Student: The target is a sugar isomerase from Amycolatopsis orientalis: MTQAKRVAKPWGEERWLVPEGSPFGFKMIVVRKGNRTSLQYHEEKEEANLVLRGEGRLIFAETPNAPRAAYPLAPGDIVRVVPGQVHRIEATADIVLIEVSTPELDDVIRLEDDTGRKHGRIQQEHHD

The starting nanobody, numbered sequentially along its chain, is: EVQLVESGGGLVQAGGSLRLSCVASGIDVEKRLLAWYRQPPGNERDWVATIYKRTLRYADSVKGRFTVSRDNAKNTLYLQMNSLEPEDTATYYCWDLRSDIWGQGTLVTVSS

Here is the predicted structure of the unmutated complex.
Amino acid sequence: MTQAKRVAKPWGEERWLVPEGSPFGFKMIVVRKGNRTSLQYHEEKEEANLVLRGEGRLIFAETPNAPRAAYPLAPGDIVRVVPGQVHRIEATADIVLIEVSTPELDDVIRLEDDTGRKHGRIQQEHHD
Amino acid sequence: EVQLVESGGGLVQAGGSLRLSCVASGIDVEKRLLAWYRQPPGNERDWVATIYKRTLRYADSVKGRFTVSRDNAKNTLYLQMNSLEPEDTATYYCWDLRSDIWGQGTLVTVSS
Repeated sequence: MTQAKRVAKPWGEERWLVPEGSPFGFKMIVVRKGNRTSLQYHEEKEEANLVLRGEGRLIFAETPNAPRAAYPLAPGDIVRVVPGQVHRIEATADIVLIEVSTPELDDVIRLEDDTGRKHGRIQQEHHD
Repeated sequence: EVQLVESGGGLVQAGGSLRLSCVASGIDVEKRLLAWYRQPPGNERDWVATIYKRTLRYADSVKGRFTVSRDNAKNTLYLQMNSLEPEDTATYYCWDLRSDIWGQGTLVTVSS
């Protein structure tokens, strides 16, 4: 049995469901009502997110230089993200997503962030 | 240094076809996320297509008519444009995400 690593975020939290160094990422992501993740893309990481519960919207663009659109999110929806695609989750109720991904867990380029965080791993969010 | 050089633009009748090339240096096209954009006269650049590894994405306005591909041996990205319409008239650019480098562009004019 493995306990999940918790990573605190300004908008909620992540629980990393497999150890760091695993050949894949597996996370539970909680975005608290009225909060949103950074507007971000990945250079190499590919991911899929299943909305487990709650509601919100996805802000999406094909590249950083492409037009943005908003899509509603509801339980059962799947968000597939490949490198270069810009995405942000905005929670209209507490929303829980299950994410599987390739193992590049620090691969985050933040275009916008409500708390001014920079790219990549934010060390103070990790309690190793 | 990353350089991208587009070629293959020209004048073509509506319904015709063209193939654009983007020759890259300083990167491997096989390993990079590359995109085609176009800038119609007097307008902003619009995203057209993206290729990364085995993933291809297209703008709705070109889907089914345009095909992006690459030749790794020639380090070249291609855009095959079929069933061209006057609205496809633009300067076409290739772009590398990681370096944020653009080519100089190649002009495509589609006459009615």

Tutor: All structures and effects here come from a structure prediction model, so real binding may differ.

Student: The first step is L97S. What does the binder's Leu97 touch?

Tutor: It sits in CDR3, against the target's Tyr41 and Pro64. With serine, the design is expected to be a much weaker binder. The model cannot place it reliably, probably because a small polar side chain leaves those two rings without a hydrophobic partner.

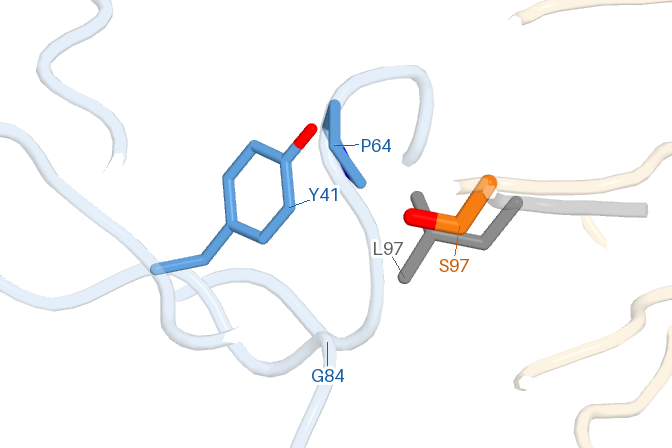
L97S near the target's Tyr41, Pro64 and Gly84, with the old side chain gray, the new one orange and target residues blue. Only one of the repeated predictions is pictured each time, with dashes for its possible hydrogen bonds; the text follows the consensus of the predictions, so the two can differ.

Student: What about R57K, in CDR2?

Tutor: Arg57 forms a salt bridge with the target's Glu62. Although lysine keeps the charge, a far weaker binder is predicted, with no dependable binding position. Arginine's longer reach and flat, branched tip may matter as well as its charge.

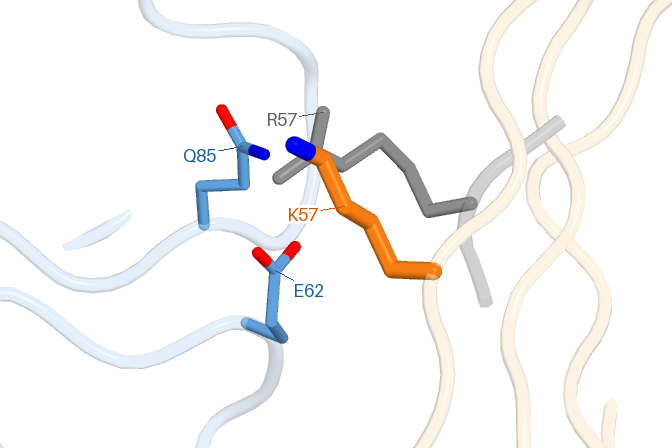
R57K beside the target's Glu62 and Gln85.

Student: And R98P, back in CDR3?

Tutor: Arg98 pairs with the target's Glu44. The proline variant is expected to be a much weaker binder, and its placement is uncertain. Proline removes the charge and restricts the loop's backbone, and either could be responsible.

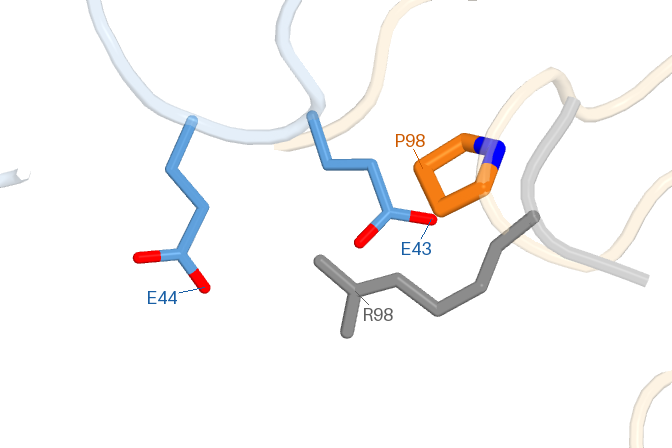
R98P with the target's Glu43 and Glu44.

Student: What does Y52R do?

Tutor: Tyr52, in CDR2, rests on the target's Pro83. Predicted binding stays about the same. Arginine still touches Pro83, and adds packing and a salt bridge with Glu44, plus a hydrogen bond to the backbone of Glu43. These may only offset the loss of the ring and the cost of shielding a charge from water.

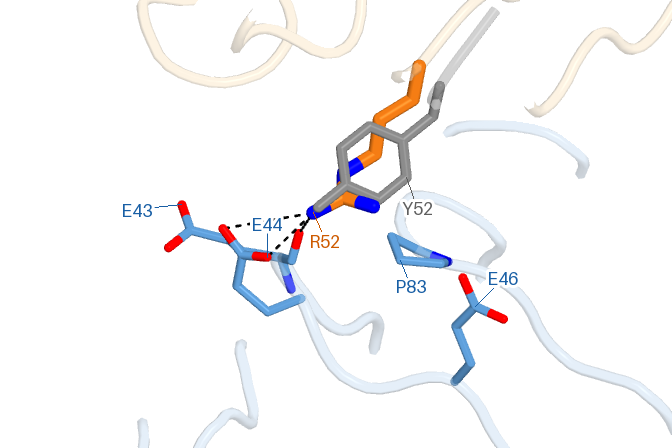
Y52R among the target's Glu43, Glu44, Glu46 and Pro83.

Student: How does R57N fare?

Tutor: This again replaces the partner of the target's Glu62. The design is expected to be a weaker binder, without a trustworthy fit. Asparagine is short and neutral, so it cannot make the salt bridge, though that doesn't explain why it suffers less than lysine.

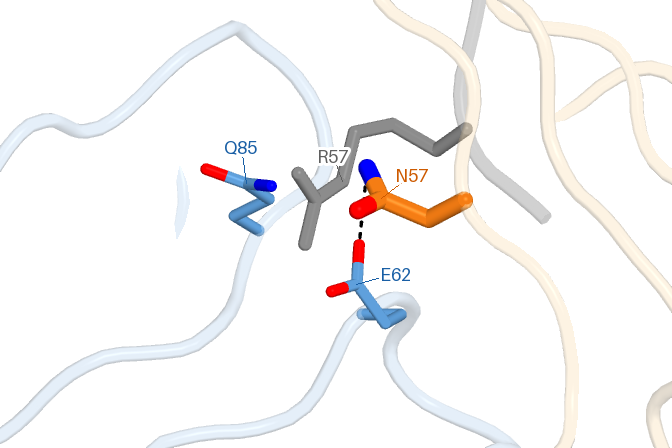
R57N near the target's Glu62 and Gln85.

Student: Suppose the change is L97F.

Tutor: Phenylalanine replaces the leucine lying against the target's Tyr41 and Pro64. A much weaker binder is expected, and no convincing complex emerges. Taken with serine, this suggests the spot needs a hydrophobic group of about leucine's size and shape.

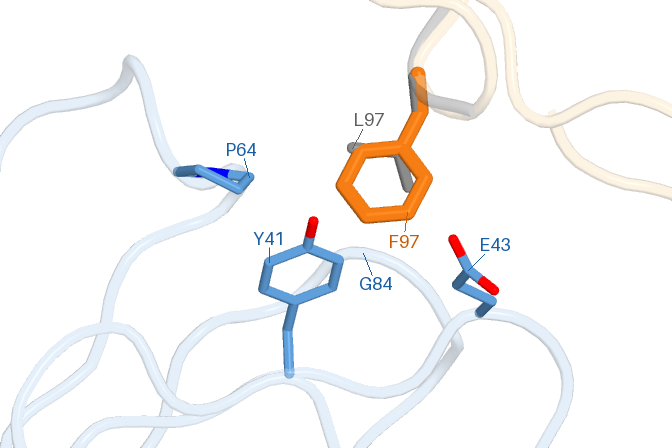
L97F laid onto the earlier design's pose, with the target's Tyr41, Glu43, Pro64 and Gly84.

Student: And L33F, in CDR1?

Tutor: Leu33 leans on the target's Pro83. This variant is predicted to be a far weaker binder, and the model is unsure where it sits. The rigid ring may be too bulky for the space beside the proline.

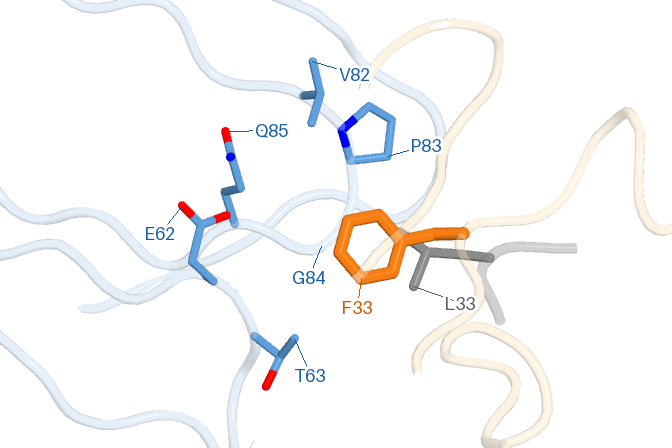
L33F by the target's Glu62, Thr63 and the stretch from Val82 to Gln85.

Student: What happens with D100I?

Tutor: Asp100, in CDR3, only grazes the target's Asn65. Even so, isoleucine is expected to make a much weaker binder, with no settled position on the target. So light a contact doesn't explain the drop; perhaps aspartate helps shape the loop.

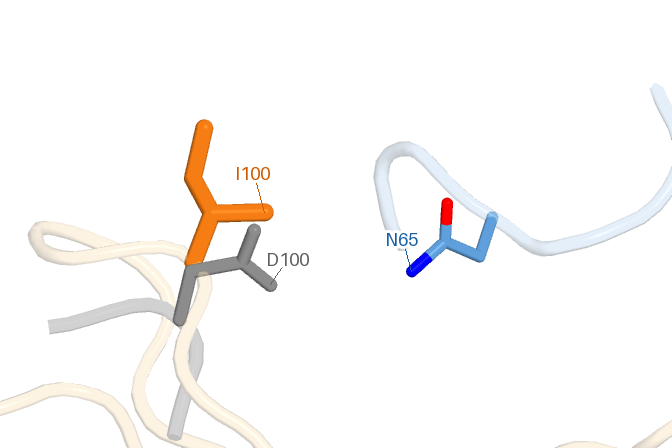
D100I beside the target's Asn65.

Student: How about R98Y?

Tutor: Tyrosine replaces the arginine that bridges to the target's Glu44. The expectation is a much weaker binder, with no reliable docking. Tyrosine lacks proline's backbone constraint, so the shared loss of positive charge beside an acidic patch is a likely cause.

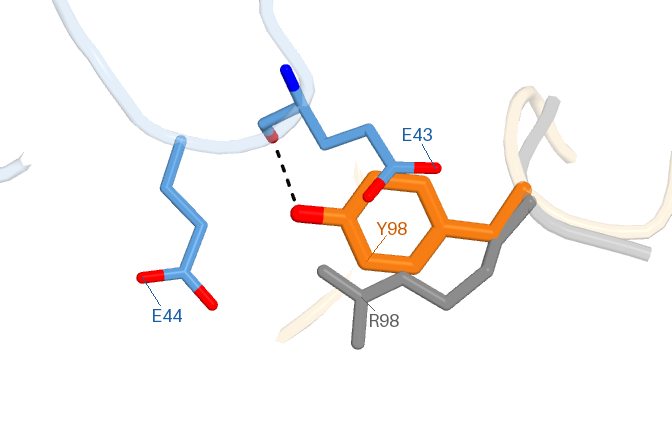
R98Y facing the target's Glu43 and Glu44.

Student: And D100Y?

Tutor: This swaps the aspartate that brushes the target's Asn65 for an aromatic ring. The design is predicted to be a far weaker binder, and its position is doubtful. As with isoleucine, losing a small acidic residue may unsettle CDR3, but the contacts can't confirm that.

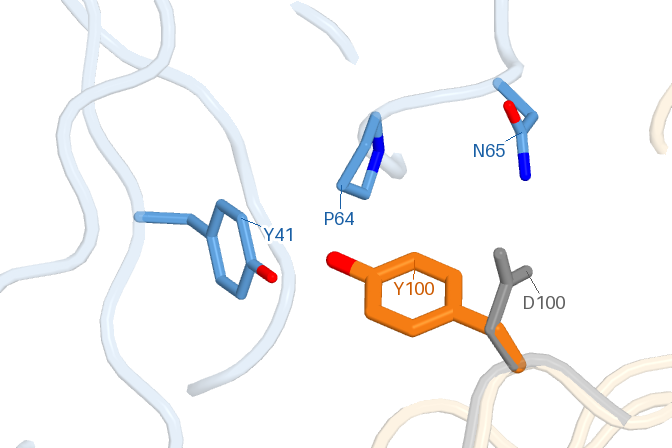
D100Y superimposed on the earlier design's pose, near the target's Tyr41, Pro64 and Asn65.

Student: What does Y52F do?

Tutor: It removes the hydroxyl from the ring resting on the target's Pro83. This design is expected to be a stronger binder and becomes the current lead. Phenylalanine keeps Pro83 and also packs against Glu44. The ring may settle closer with no hydroxyl to accommodate.

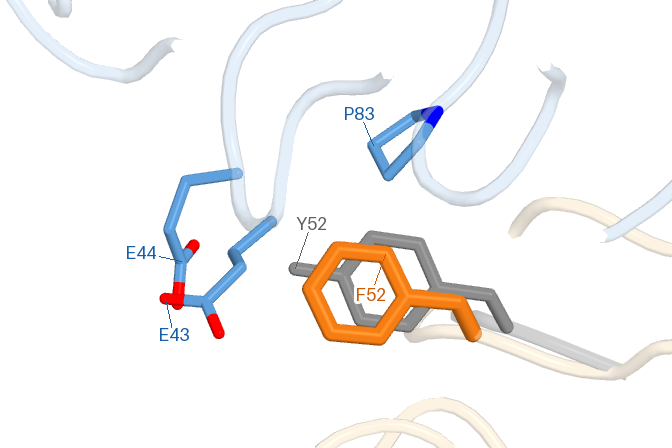
Y52F with the target's Glu43, Glu44 and Pro83.

Student: What if T55I is added to that?

Tutor: Thr55, in CDR2, touches the target's Val82. A stronger binder is predicted, so the current lead now carries Y52F and T55I. Isoleucine contacts Glu46 and Pro83 as well as Val82. It keeps threonine's branching but is larger and nonpolar, which probably suits the valine and proline.

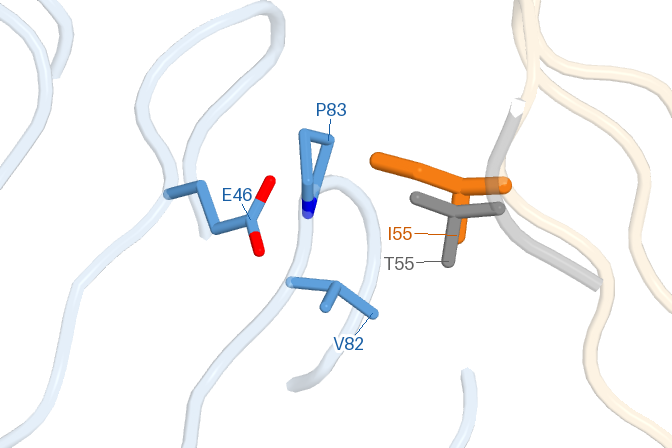
T55I by the target's Glu46, Val82 and Pro83.

Student: And K31R?

Tutor: Lys31, in CDR1, has no lasting contact with the target. The variant is expected to be neither a stronger nor a weaker binder, and the change isn't kept. Arginine finds no steady partner either, which probably explains the indifference.

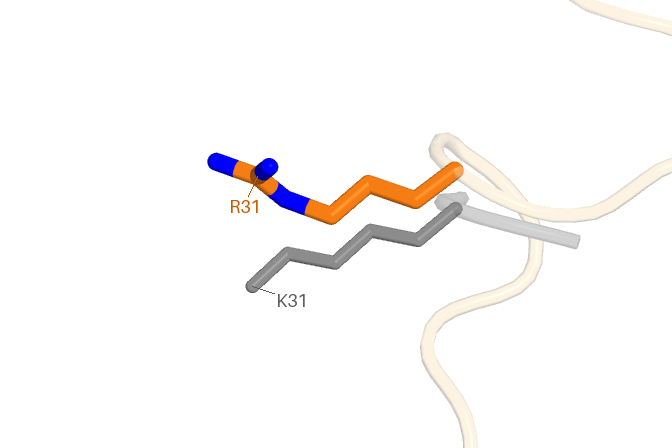
K31R, with no target residue close enough to be drawn.

Student: What comes of W95H?

Tutor: Trp95, in CDR3, lies against the target's Thr63. Histidine is expected to give a much weaker binder. It loses Thr63 and just skims Asn65, while the binder's Leu97 loses Tyr41. New contacts from the binder's Trp47 to Thr63 and Arg98 to Glu43 don't compensate. The broad tryptophan ring probably both covers Thr63 and supports the loop.

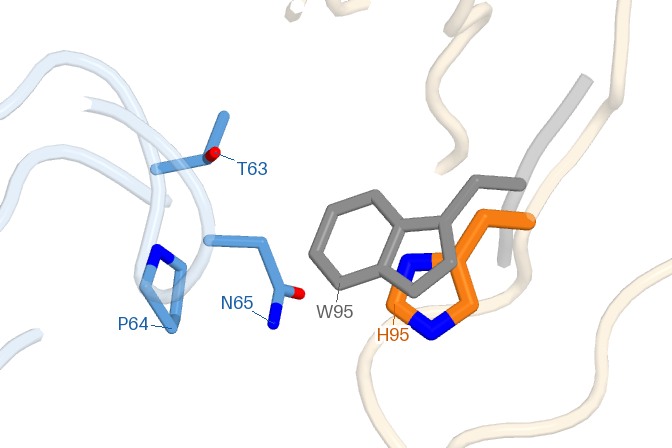
W95H near the target's Thr63, Pro64 and Asn65.

Student: How does L33H compare with the current lead?

Tutor: It replaces the leucine on the target's Pro83, and the prediction is a weaker binder. Histidine hydrogen bonds to that proline's backbone, and the binder's Arg54 gains a salt bridge with Glu46. These seem a poor trade for nonpolar packing, and a ring may again crowd the site.

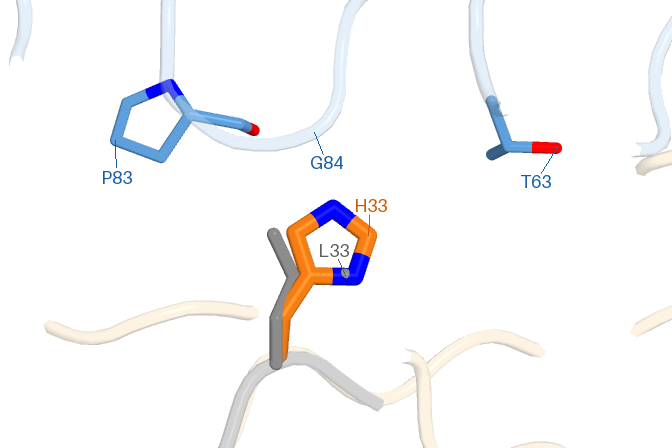
L33H with the target's Thr63, Pro83 and Gly84.

Student: What about L56I?

Tutor: Leu56 is in CDR2 but makes no consistent target contact. Expected binding is essentially unchanged, so leucine stays. Isoleucine makes no regular contact either, so the different branching probably matters little.

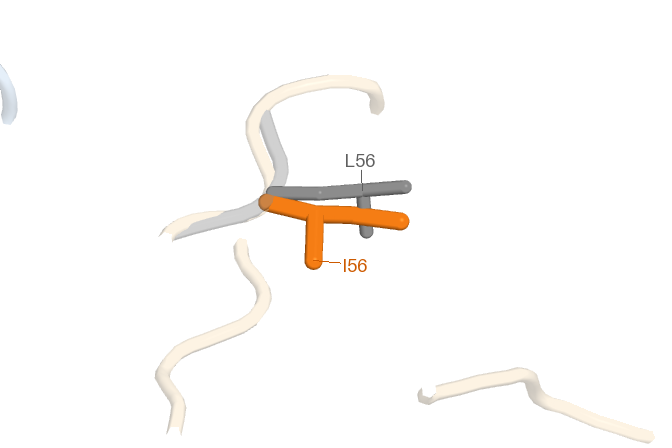
L56I, with no target residue near enough to show.

Student: And K53R?

Tutor: In the current lead, Lys53 of CDR2 forms a salt bridge with the target's Glu44. The variant is predicted to bind about equally well and isn't adopted. Arginine makes the same bridge, so either positive side chain seems to serve here, unlike at position 57.

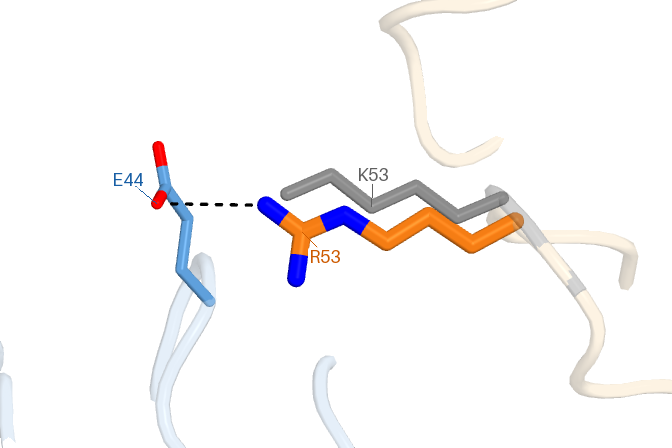
K53R beside the target's Glu44.

Student: What does F52W do?

Tutor: Phe52 packs against the target's Glu44 and Pro83. With tryptophan, a much weaker binder is expected. It touches Pro83 but loses Glu44, whose salt bridge passes from the binder's Lys53 to Arg98. The wide double ring probably fits poorly where a single ring or a flexible arginine is accommodated.

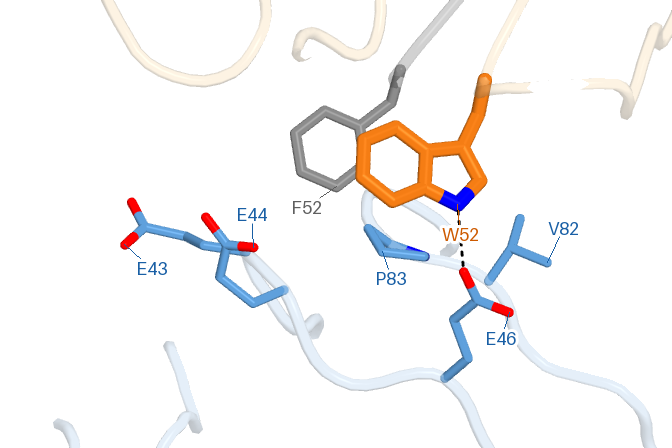
F52W among the target's Glu43, Glu44, Glu46, Val82 and Pro83.

Student: And L33V?

Tutor: This shortens the leucine that meets the target's Pro83. The design is expected to be a stronger binder and becomes the current lead. Valine keeps the Pro83 contact, while the binder's Arg98 gains packing on Glu43 and Lys53 loses its bridge to Glu44. Since both rings fared worse here, a compact nonpolar side chain may let the surfaces sit together more comfortably.

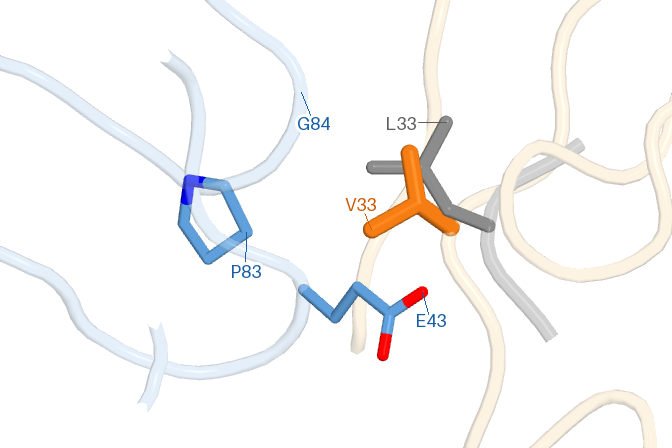
L33V near the target's Glu43, Pro83 and Gly84.

Student: Which design is best overall?

Tutor: The one combining Y52F, T55I and L33V. It is expected to be a much stronger binder than the start, and its interface is modelled with confidence. Its sequence is: EVQLVESGGGLVQAGGSLRLSCVASGIDVEKRVLAWYRQPPGNERDWVATIFKRILRYADSVKGRFTVSRDNAKNTLYLQMNSLEPEDTATYYCWDLRSDIWGQGTLVTVSS

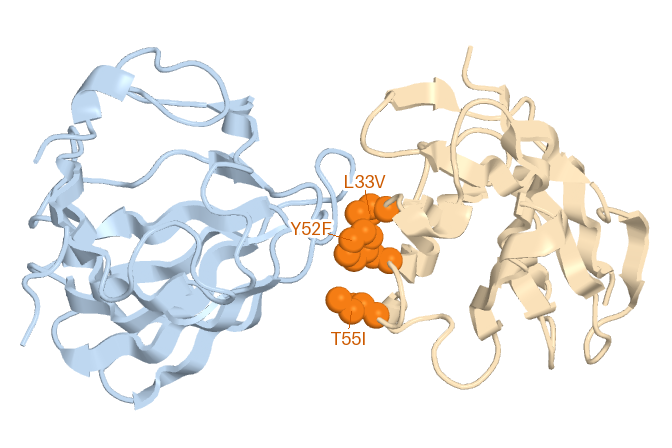
The whole final complex, with the target pale blue, the binder pale orange and side chains that differ from the start as orange spheres.

Student: So what does this target want from a binder?

Tutor: The predictions favor closely fitted nonpolar side chains around the target's Val82 and Pro83. On the binder, that means a compact valine at 33, phenylalanine at 52 and isoleucine at 55.

Along the target's Glu62 to Asn65 loop, they favor keeping the binder's Trp95 on Thr63, and Leu97 against Pro64 and nearby Tyr41. The framework contributes too, though it was never varied: Trp47 lies on Glu62 and Thr63, and Tyr37 hydrogen bonds to Thr63 and touches Asn65.

For the target's glutamates, they favor Arg57 opposite Glu62 and Arg98 beside Glu43 and Glu44, pairing with Glu43 in the best design. Asp100 is also worth keeping despite its slight contact.

They disfavor rings at 33, tryptophan at 52, histidine at 95, serine or phenylalanine at 97, and replacing either arginine, even with lysine at 57. Extra hydrogen bonds or salt bridges alone are no guarantee of stronger predicted binding; side chain size and shape appear to matter at least as much.